# Fitting an antibody to a DUF167 protein

How can one binding surface satisfy both charged and greasy neighbors? This site on a DUF167 domain-containing protein places a basic helix face beside exposed hydrophobic side chains, backbone groups and the end of the chain.

Target: MKSINVKVSHGKGGISEEEGFIRVHTMEPRENNRANIDVKRQISKYYQVPFTCIRIISGQRSKNKIVEIDL

Starting antibody Fv: VH: EVQLQESGPSLVKPSQTLSLTCSVTGDSISNNAMSWIRKFPGNKLEYMGYIYYDGSTYYHPSLKSRISITRDTSKNQYYLQLNSVTTEDTATYYCARLGSGYWGQGTSVTVSS VL: DIVLTQSPATLSVTPGDSVSLSCRASQSILDQLHWYQQKSHESPRLLIKYADDRASGIPSRFSGSGSGTDFTLSINSVETEDFGMYFCQQAYDKFLTFGGGTKLEIK

The two are predicted to dock like this:
Amino acid sequence: MKSINVKVSHGKGGISEEEGFIRVHTMEPRENNRANIDVKRQISKYYQVPFTCIRIISGQRSKNKIVEIDL
Amino acid sequence: EVQLQESGPSLVKPSQTLSLTCSVTGDSISNNAMSWIRKFPGNKLEYMGYIYYDGSTYYHPSLKSRISITRDTSKNQYYLQLNSVTTEDTATYYCARLGSGYWGQGTSVTVSS
Amino acid sequence: DIVLTQSPATLSVTPGDSVSLSCRASQSILDQLHWYQQKSHESPRLLIKYADDRASGIPSRFSGSGSGTDFTLSINSVETEDFGMYFCQQAYDKFLTFGGGTKLEIK
């Protein structure tokens, strides 16, 4: 089980590692959990883990999230 | 680069335990996940199970009662044990890094009296 | 379990033909689908990751498309080295599964 700090920004740019967190860019709106699904999809691809292993455990409606990778 | 190689017996008798080793070079296994996959006669592939970097394991439900996947990080090796084998366990066995294109060459195992 | 159904089971073609292989998932898996090629006596080789992202070193005649439940691997102008088995694999659910395979063979 691994937790990571995530900062979400609107736009193109994908994922980058920064000091103490990863930054995820999304073009998806926040409606209907669309931005969160896209953030999880990008994290799944970046760490090469199944989508269902990615959980947002803090910051569901915030640009600053804690994400758990439950393998 | 990263290389995986399977080793073990090519012939196992029914009811015995199949034991295979996956040796990894070019990277430490302590931060990686690995799966055991097998290909049956007839070209069907099955994920048998996998072990994550924290040591937790997931097994195919049909195998859960008789499979064990372990590792030794000091030897940079992964292991498969499959108990109580039958002829239906005859297959080519692969180790592969989870979610990537790094596969071993495969080892052919026949279960026969 | 997520079942992946590949069709056709066998596809017989002449080199130079263009072909499409289908993979259908039993539930939505977003874009979480990979395509592998396996030639006789070789290990599977990753062709396409995440539905449409060609793996490193894979020729441009291979392309993938689809999302949700319906996915396609396209091979534009099949070459003699392309004959073999093709498998889709879902990476959505932690209980990973393969499709049954499509055999691409010379007509």

The structures here are computed, so every effect on binding is a prediction, never a measurement. Numbering runs sequentially along each chain. Antibody residues are marked VH or VL, and unmarked residues are the target's.

Initially, VL faces the helical residues I37, R41, S44, K45, F51 and T52, while VH meets Q48 and both chain ends. Each design is made from the best so far, the incumbent, and compared with it.

## Design 1

Would ordering VH Y53F with VH L98F give me a better binder? No, the prediction is an equivalent one, so the start remains the incumbent.

In CDR-H3, VH F98 lies against Q48, V49 and P50, where leucine only grazed Q48. In CDR-H2, VH F53 gives up tyrosine's packing on K2 and L71. Gain and loss may cancel.

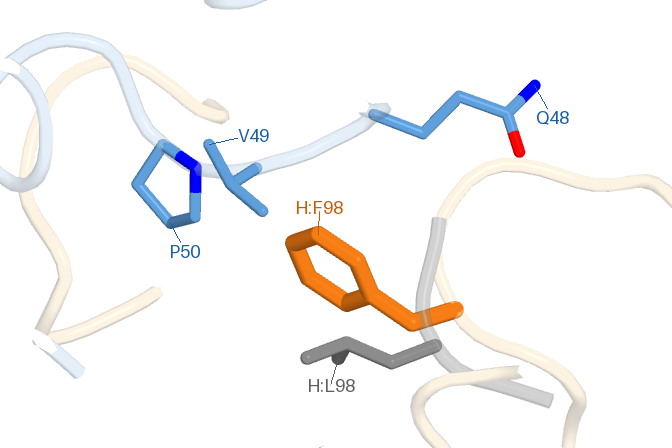
VH L98F beside Q48, V49 and P50, with the old side chain gray, the new orange and target residues blue. Throughout, dashed lines are the polar contacts of just the one model drawn; the description keeps to bonds found in a majority of the models.

## Design 2

Is this binder improved by VH G99E and VL D31Y? It appears not; predicted binding worsens greatly.

No reliable complex emerges. Tyrosine cannot keep the salt bridges from VL D31, in CDR-L1, to R41 and K45, a plausible cause. Glutamate also replaces the glycine whose backbone hydrogen-bonds to Q48.

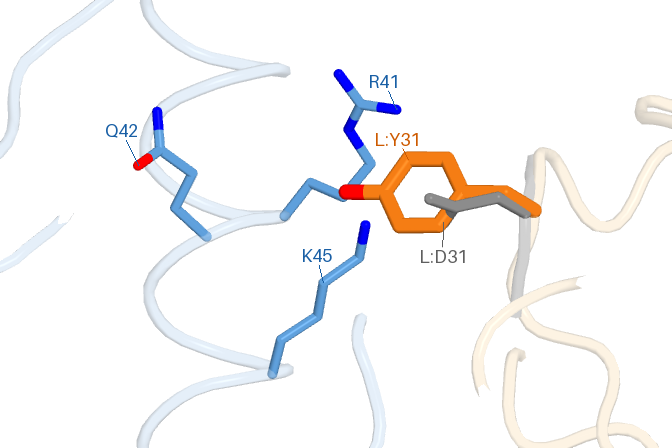
VL D31Y laid onto the earlier pose, near R41, Q42 and K45.

## Design 3

Do VH Y52D and VL Y50A weaken the hold on the target? Yes, the predicted hold is much reduced.

The binding geometry becomes uncertain. Two rings disappear together: VH Y52 covered L71, and VL Y50, in CDR-L2, lay against K45. Neither short replacement offers comparable nonpolar surface.

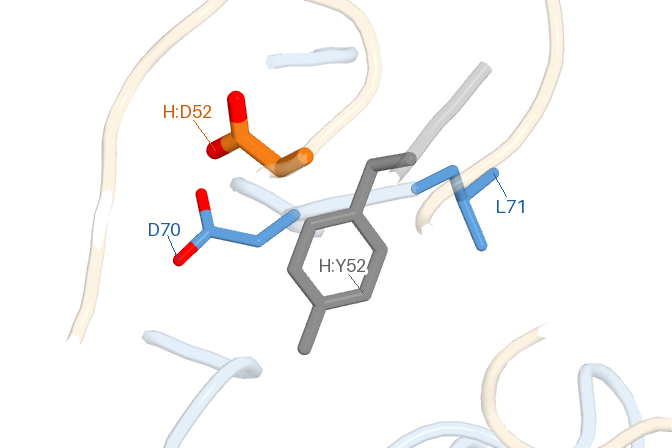
VH Y52D near D70 and L71.

## Design 4

True or false: VH S56F, VL Y50N and VL D93N would favor binding. False; they are predicted to disfavor it strongly.

The antibody finds no convincing position. VH S56 hydrogen-bonded to the L71 backbone, and VL D93 only brushed P50 and T52. Removal of the VL Y50 ring recurs from design 3, making it a suspect.

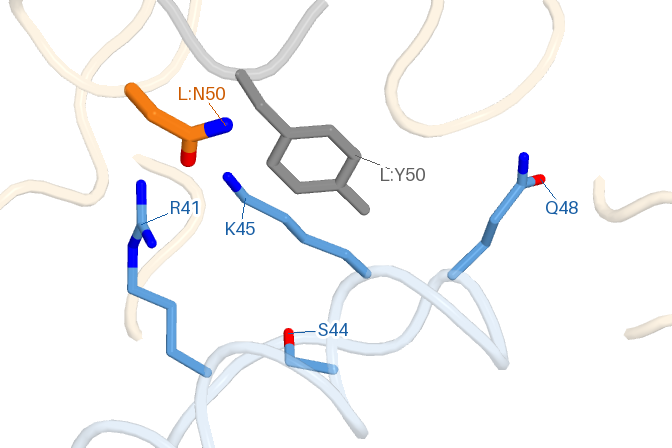
VL Y50N near R41, S44, K45 and Q48.

## Design 5

After VH Y53E, VL L30V and VL D93K, how well does this binder bind? Much less well than before, by prediction.

Glutamate removes the ring against K2 and L71, valine shortens the side chain covering I37 and F51, and lysine reverses a peripheral charge. Without a dependable structure, these effects cannot be separated.

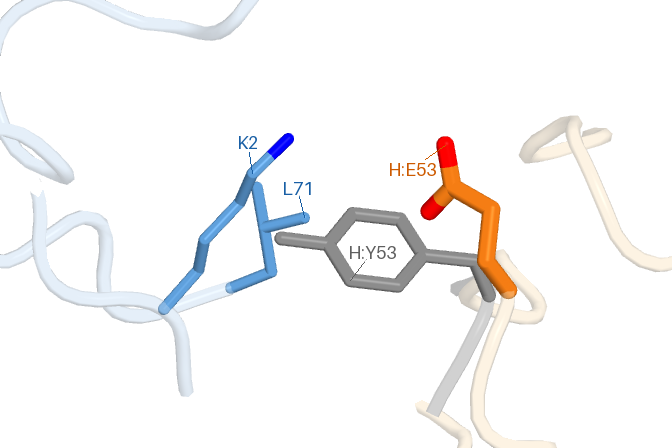
VH Y53E laid onto the earlier pose, near K2 and L71.

## Design 6

Does the variant with VL A91I and VL D93Q show enhanced affinity? No, predicted affinity is comparable, and the incumbent stays.

In CDR-L3, VL I91 settles against P50 and forms a backbone hydrogen bond with F51, while VL Q93 remains peripheral. VL K94 trades its bond to T52 for contacts with D70 and L71. The rearrangement brings no net gain.

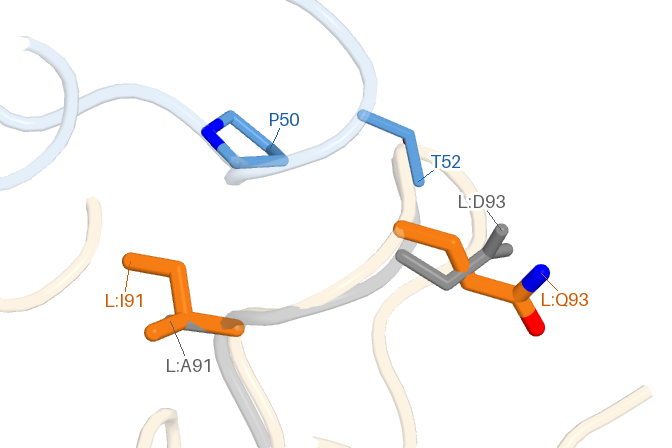
VL A91I and VL D93Q near P50 and T52.

## Design 7

Would ordering VH M34W with VL A91S give me a better binder? Yes, a better one is predicted, and it becomes the incumbent.

VL S91 forms a backbone hydrogen bond with F51, which alanine barely reached. VH residue 34, in CDR-H1, has no lasting target contact before or after. Since design 6 gains the same bond without benefit, contacts alone do not explain this improvement.

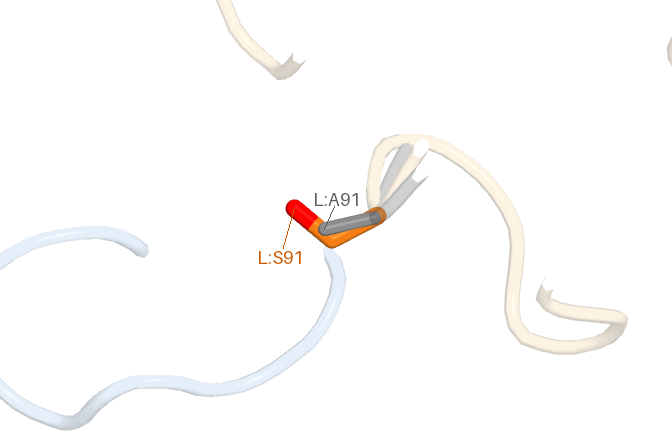
VL A91S, with no target residue close enough to draw.

## Design 8

Is this binder improved by VL S91A and VL K94F? It appears not; predicted binding deteriorates sharply.

The complex is no longer well defined. In the incumbent, VL K94 bonds to T52 through its backbone, rests on C53 and pairs with D70. Phenylalanine cannot supply that charge, although undoing the serine may also hurt.

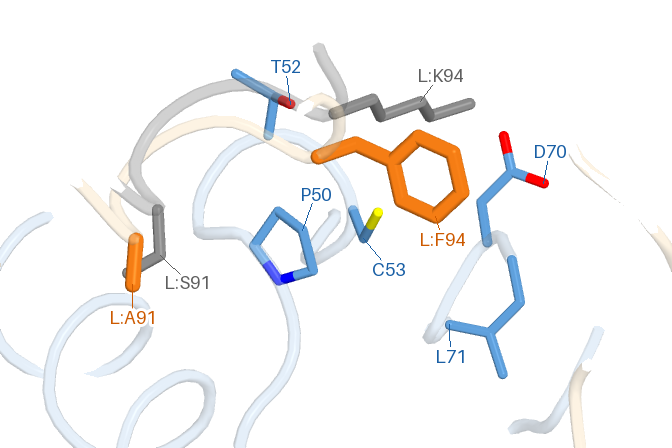
VL K94F and VL S91A laid onto the earlier pose, near P50, T52, C53, D70 and L71.

## Design 9

Do VH Y52D and VL Y92L loosen the hold? Yes, the modeled hold is far weaker.

No trustworthy arrangement remains. VL Y92 packed against F51 and T52 while hydrogen-bonding to both, backbone to backbone. Leucine may support this pairing poorly, but VH Y52D also accompanies the large loss in design 3.

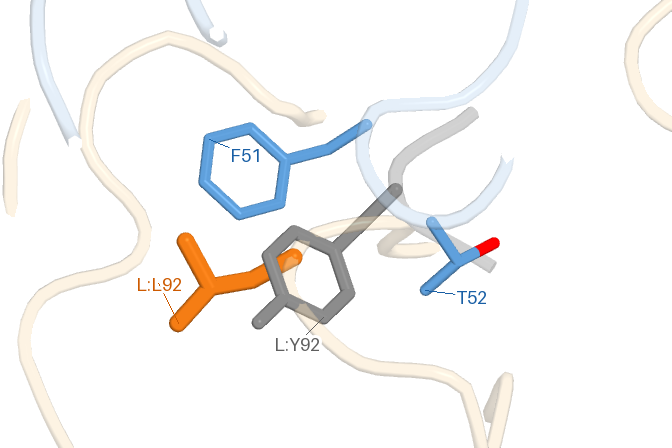
VL Y92L near F51 and T52.

## Design 10

True or false: VH D54M, VH S56W and VH G99D would favor binding. False; predicted binding is essentially unaffected, so none is kept.

VH W56 reaches M1 and D70, the other two remain marginal, and VL K94 leaves C53. Tolerance of a ring and an acid here suggests that the VL changes mattered more in designs 2 and 4.

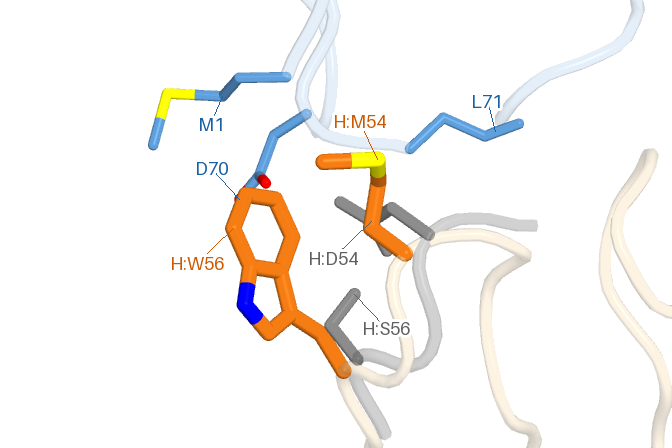
VH S56W and VH D54M near M1, D70 and L71, with the old binder laid onto the new pose.

## Design 11

After VL S91A, VL D93S and VL K94R, how well does this binder bind? Probably less well than before, according to the prediction.

VL R94 preserves lysine's contacts and adds P50 and the D70 backbone. VL S93 stays peripheral, while VL A91 loses the bond to F51. Arginine's extra contacts do not rescue the combination.

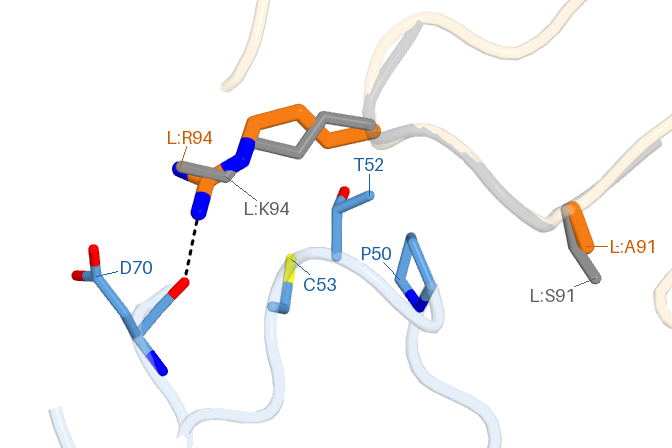
VL K94R and VL S91A near P50, T52, C53 and D70.

## Design 12

Does the variant with VL L30I, VL Q32D and VL D93A show enhanced affinity? No, predicted affinity is greatly diminished.

VL D32 gains a salt bridge to R41 but abandons F51, VL I30 shifts from I37 to R41, and VL A93 stays marginal. Backbone bonds from VL S91 and VL K94 disappear. The new charge pair apparently cannot repay the disturbed fit.

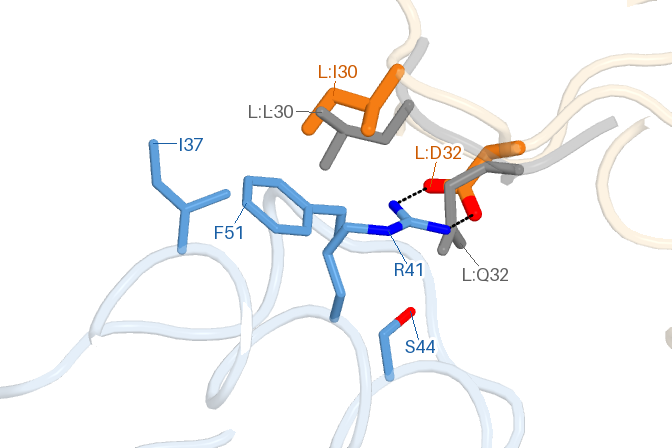
VL L30I and VL Q32D near I37, R41, S44 and F51.

## Design 13

Would ordering VH A33N, VL Q32F and VL L96Y give me a better binder? Yes, it is predicted to bind better, and all three join the incumbent.

VL F32 spans R41, S44, K45 and F51, where glutamine packed only on F51. Its ring plausibly suits the hydrocarbon stems of the basic residues. VH N33 adds a hydrogen bond to the Q48 backbone, and VL Y96 covers P50, which leucine merely skimmed. The gain comes despite losing the I37 contact and the VL S91 bond.

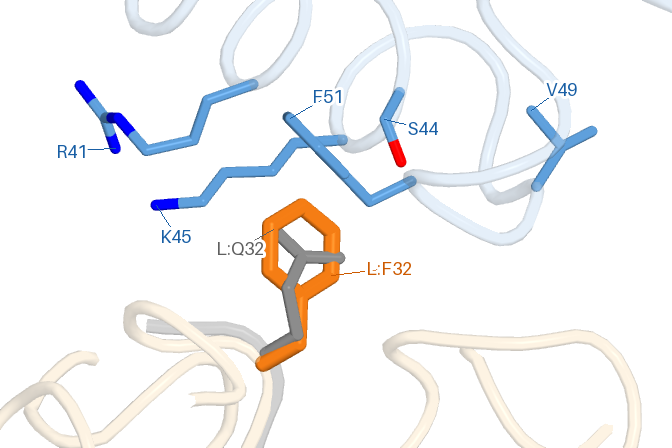
VL Q32F among R41, S44, K45, V49 and F51.

## Design 14

Is this binder improved by VL D31S and VL K94S? It appears not; predicted binding falls steeply.

The docking becomes unreliable. Serine can neither form the salt bridges from VL D31 to R41 and K45 nor match the reach of VL K94, now lying along C53 and L71.

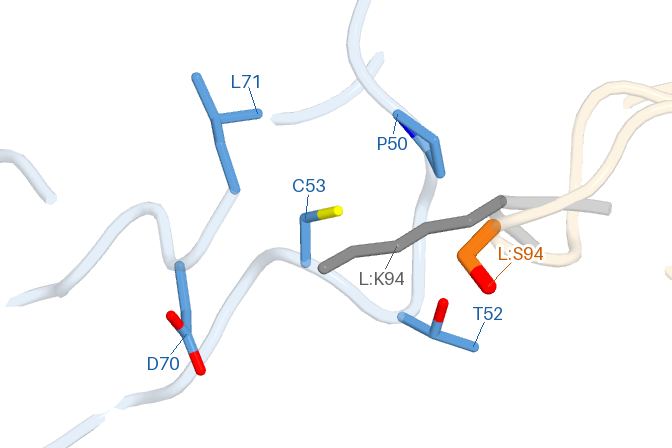
VL K94S laid onto the earlier pose, near P50, T52, C53, D70 and L71.

## Design 15

Do VH S100P, VL S91D and VL Y92W reduce the hold? Yes, the predicted hold drops greatly.

VL W92 retains tyrosine's contacts with F51 and T52, VL D91 stays marginal, and VH P100 just reaches Q48. The contacts leave this loss unexplained; an acid near hydrophobic P50 and F51 is one possibility.

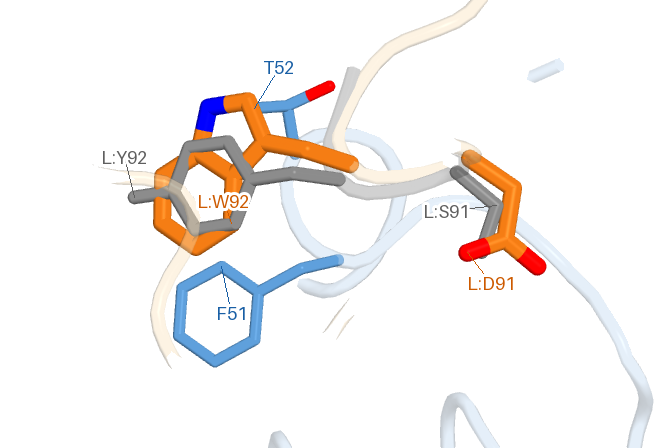
VL Y92W and VL S91D near F51 and T52.

## Design 16

True or false: VH S100N, VL F32Q and VL K94R would favor binding. False; they are expected to disfavor it.

VL Q32 hydrogen-bonds to S44 and keeps F51 but surrenders the ring's wider coverage of the helix, a likely cost. VL R94 adds a bond to the D70 backbone, and VH N100 hardly meets Q48.

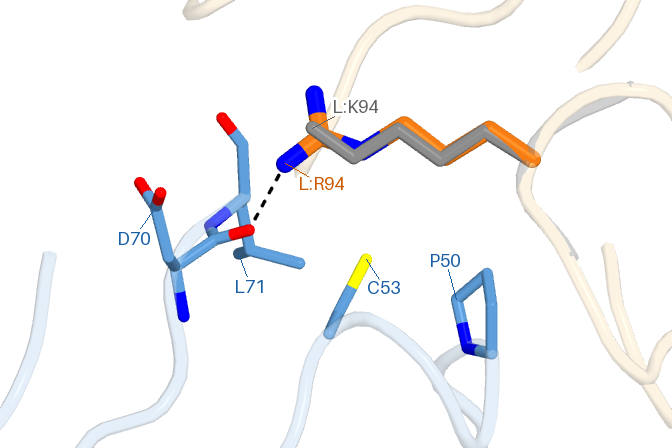
VL K94R near P50, C53, D70 and L71.

## Design 17

After VH Y58F and VH S100D, how well does this binder bind? Probably about as well as before, so the incumbent stands.

Neither position makes a persistent target contact before or after, which fits the unchanged prediction.

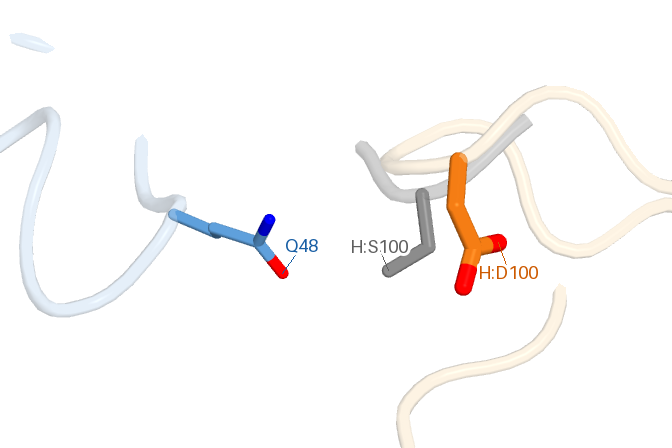
VH S100D near Q48.

## Design 18

Does the variant with VH N32D, VH Y53A and VL K94S show enhanced affinity? No, predicted affinity is diminished.

VL S94 loses lysine's packing on C53 and L71, the clearest structural cost. The two VH positions had only glancing contacts. Design 14 shares this serine and fares far worse, hinting that VL D31 matters there.

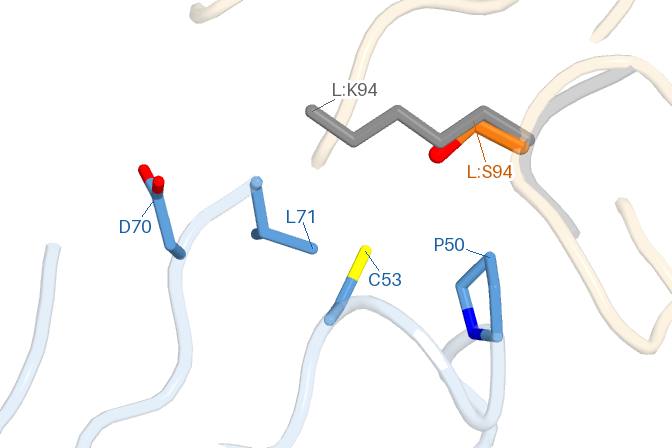
VL K94S near P50, C53, D70 and L71.

## What this target wants

Design 13 is the best overall, with a confidently modeled interface and far better predicted binding than the start. It carries VH A33N, VH M34W, VL Q32F, VL A91S and VL L96Y.

Final sequence: VH: EVQLQESGPSLVKPSQTLSLTCSVTGDSISNNNWSWIRKFPGNKLEYMGYIYYDGSTYYHPSLKSRISITRDTSKNQYYLQLNSVTTEDTATYYCARLGSGYWGQGTSVTVSS VL: DIVLTQSPATLSVTPGDSVSLSCRASQSILDFLHWYQQKSHESPRLLIKYADDRASGIPSRFSGSGSGTDFTLSINSVETEDFGMYFCQQSYDKFYTFGGGTKLEIK

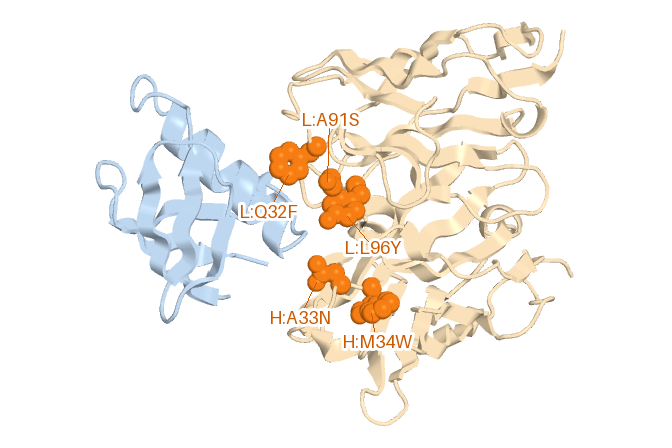
The final complex, with the target pale blue, the binder pale orange and side chains differing from the start as orange spheres.

Because changes always come in groups, individual preferences are inferences. On the basic helix, the predictions favor an acid at VL 31 for R41 and K45, flanked by rings at VL 32 and VL 50. Around P50, F51 and T52, they favor leucine at VL 30, tyrosines at VL 92 and VL 96, and backbone pairing through VL 92. L71 suits VH Y52 and the long side chain of VL K94, while the Q48 backbone accepts a polar partner in VH N33.

The predictions argue against removing the VL D31 charge, stripping the rings from VH Y52 or VL Y50, placing acids at VL 32 or VL 91, and replacing VL K94, even with arginine. Added contacts at the edge of the VH surface bring no predicted gain in these designs.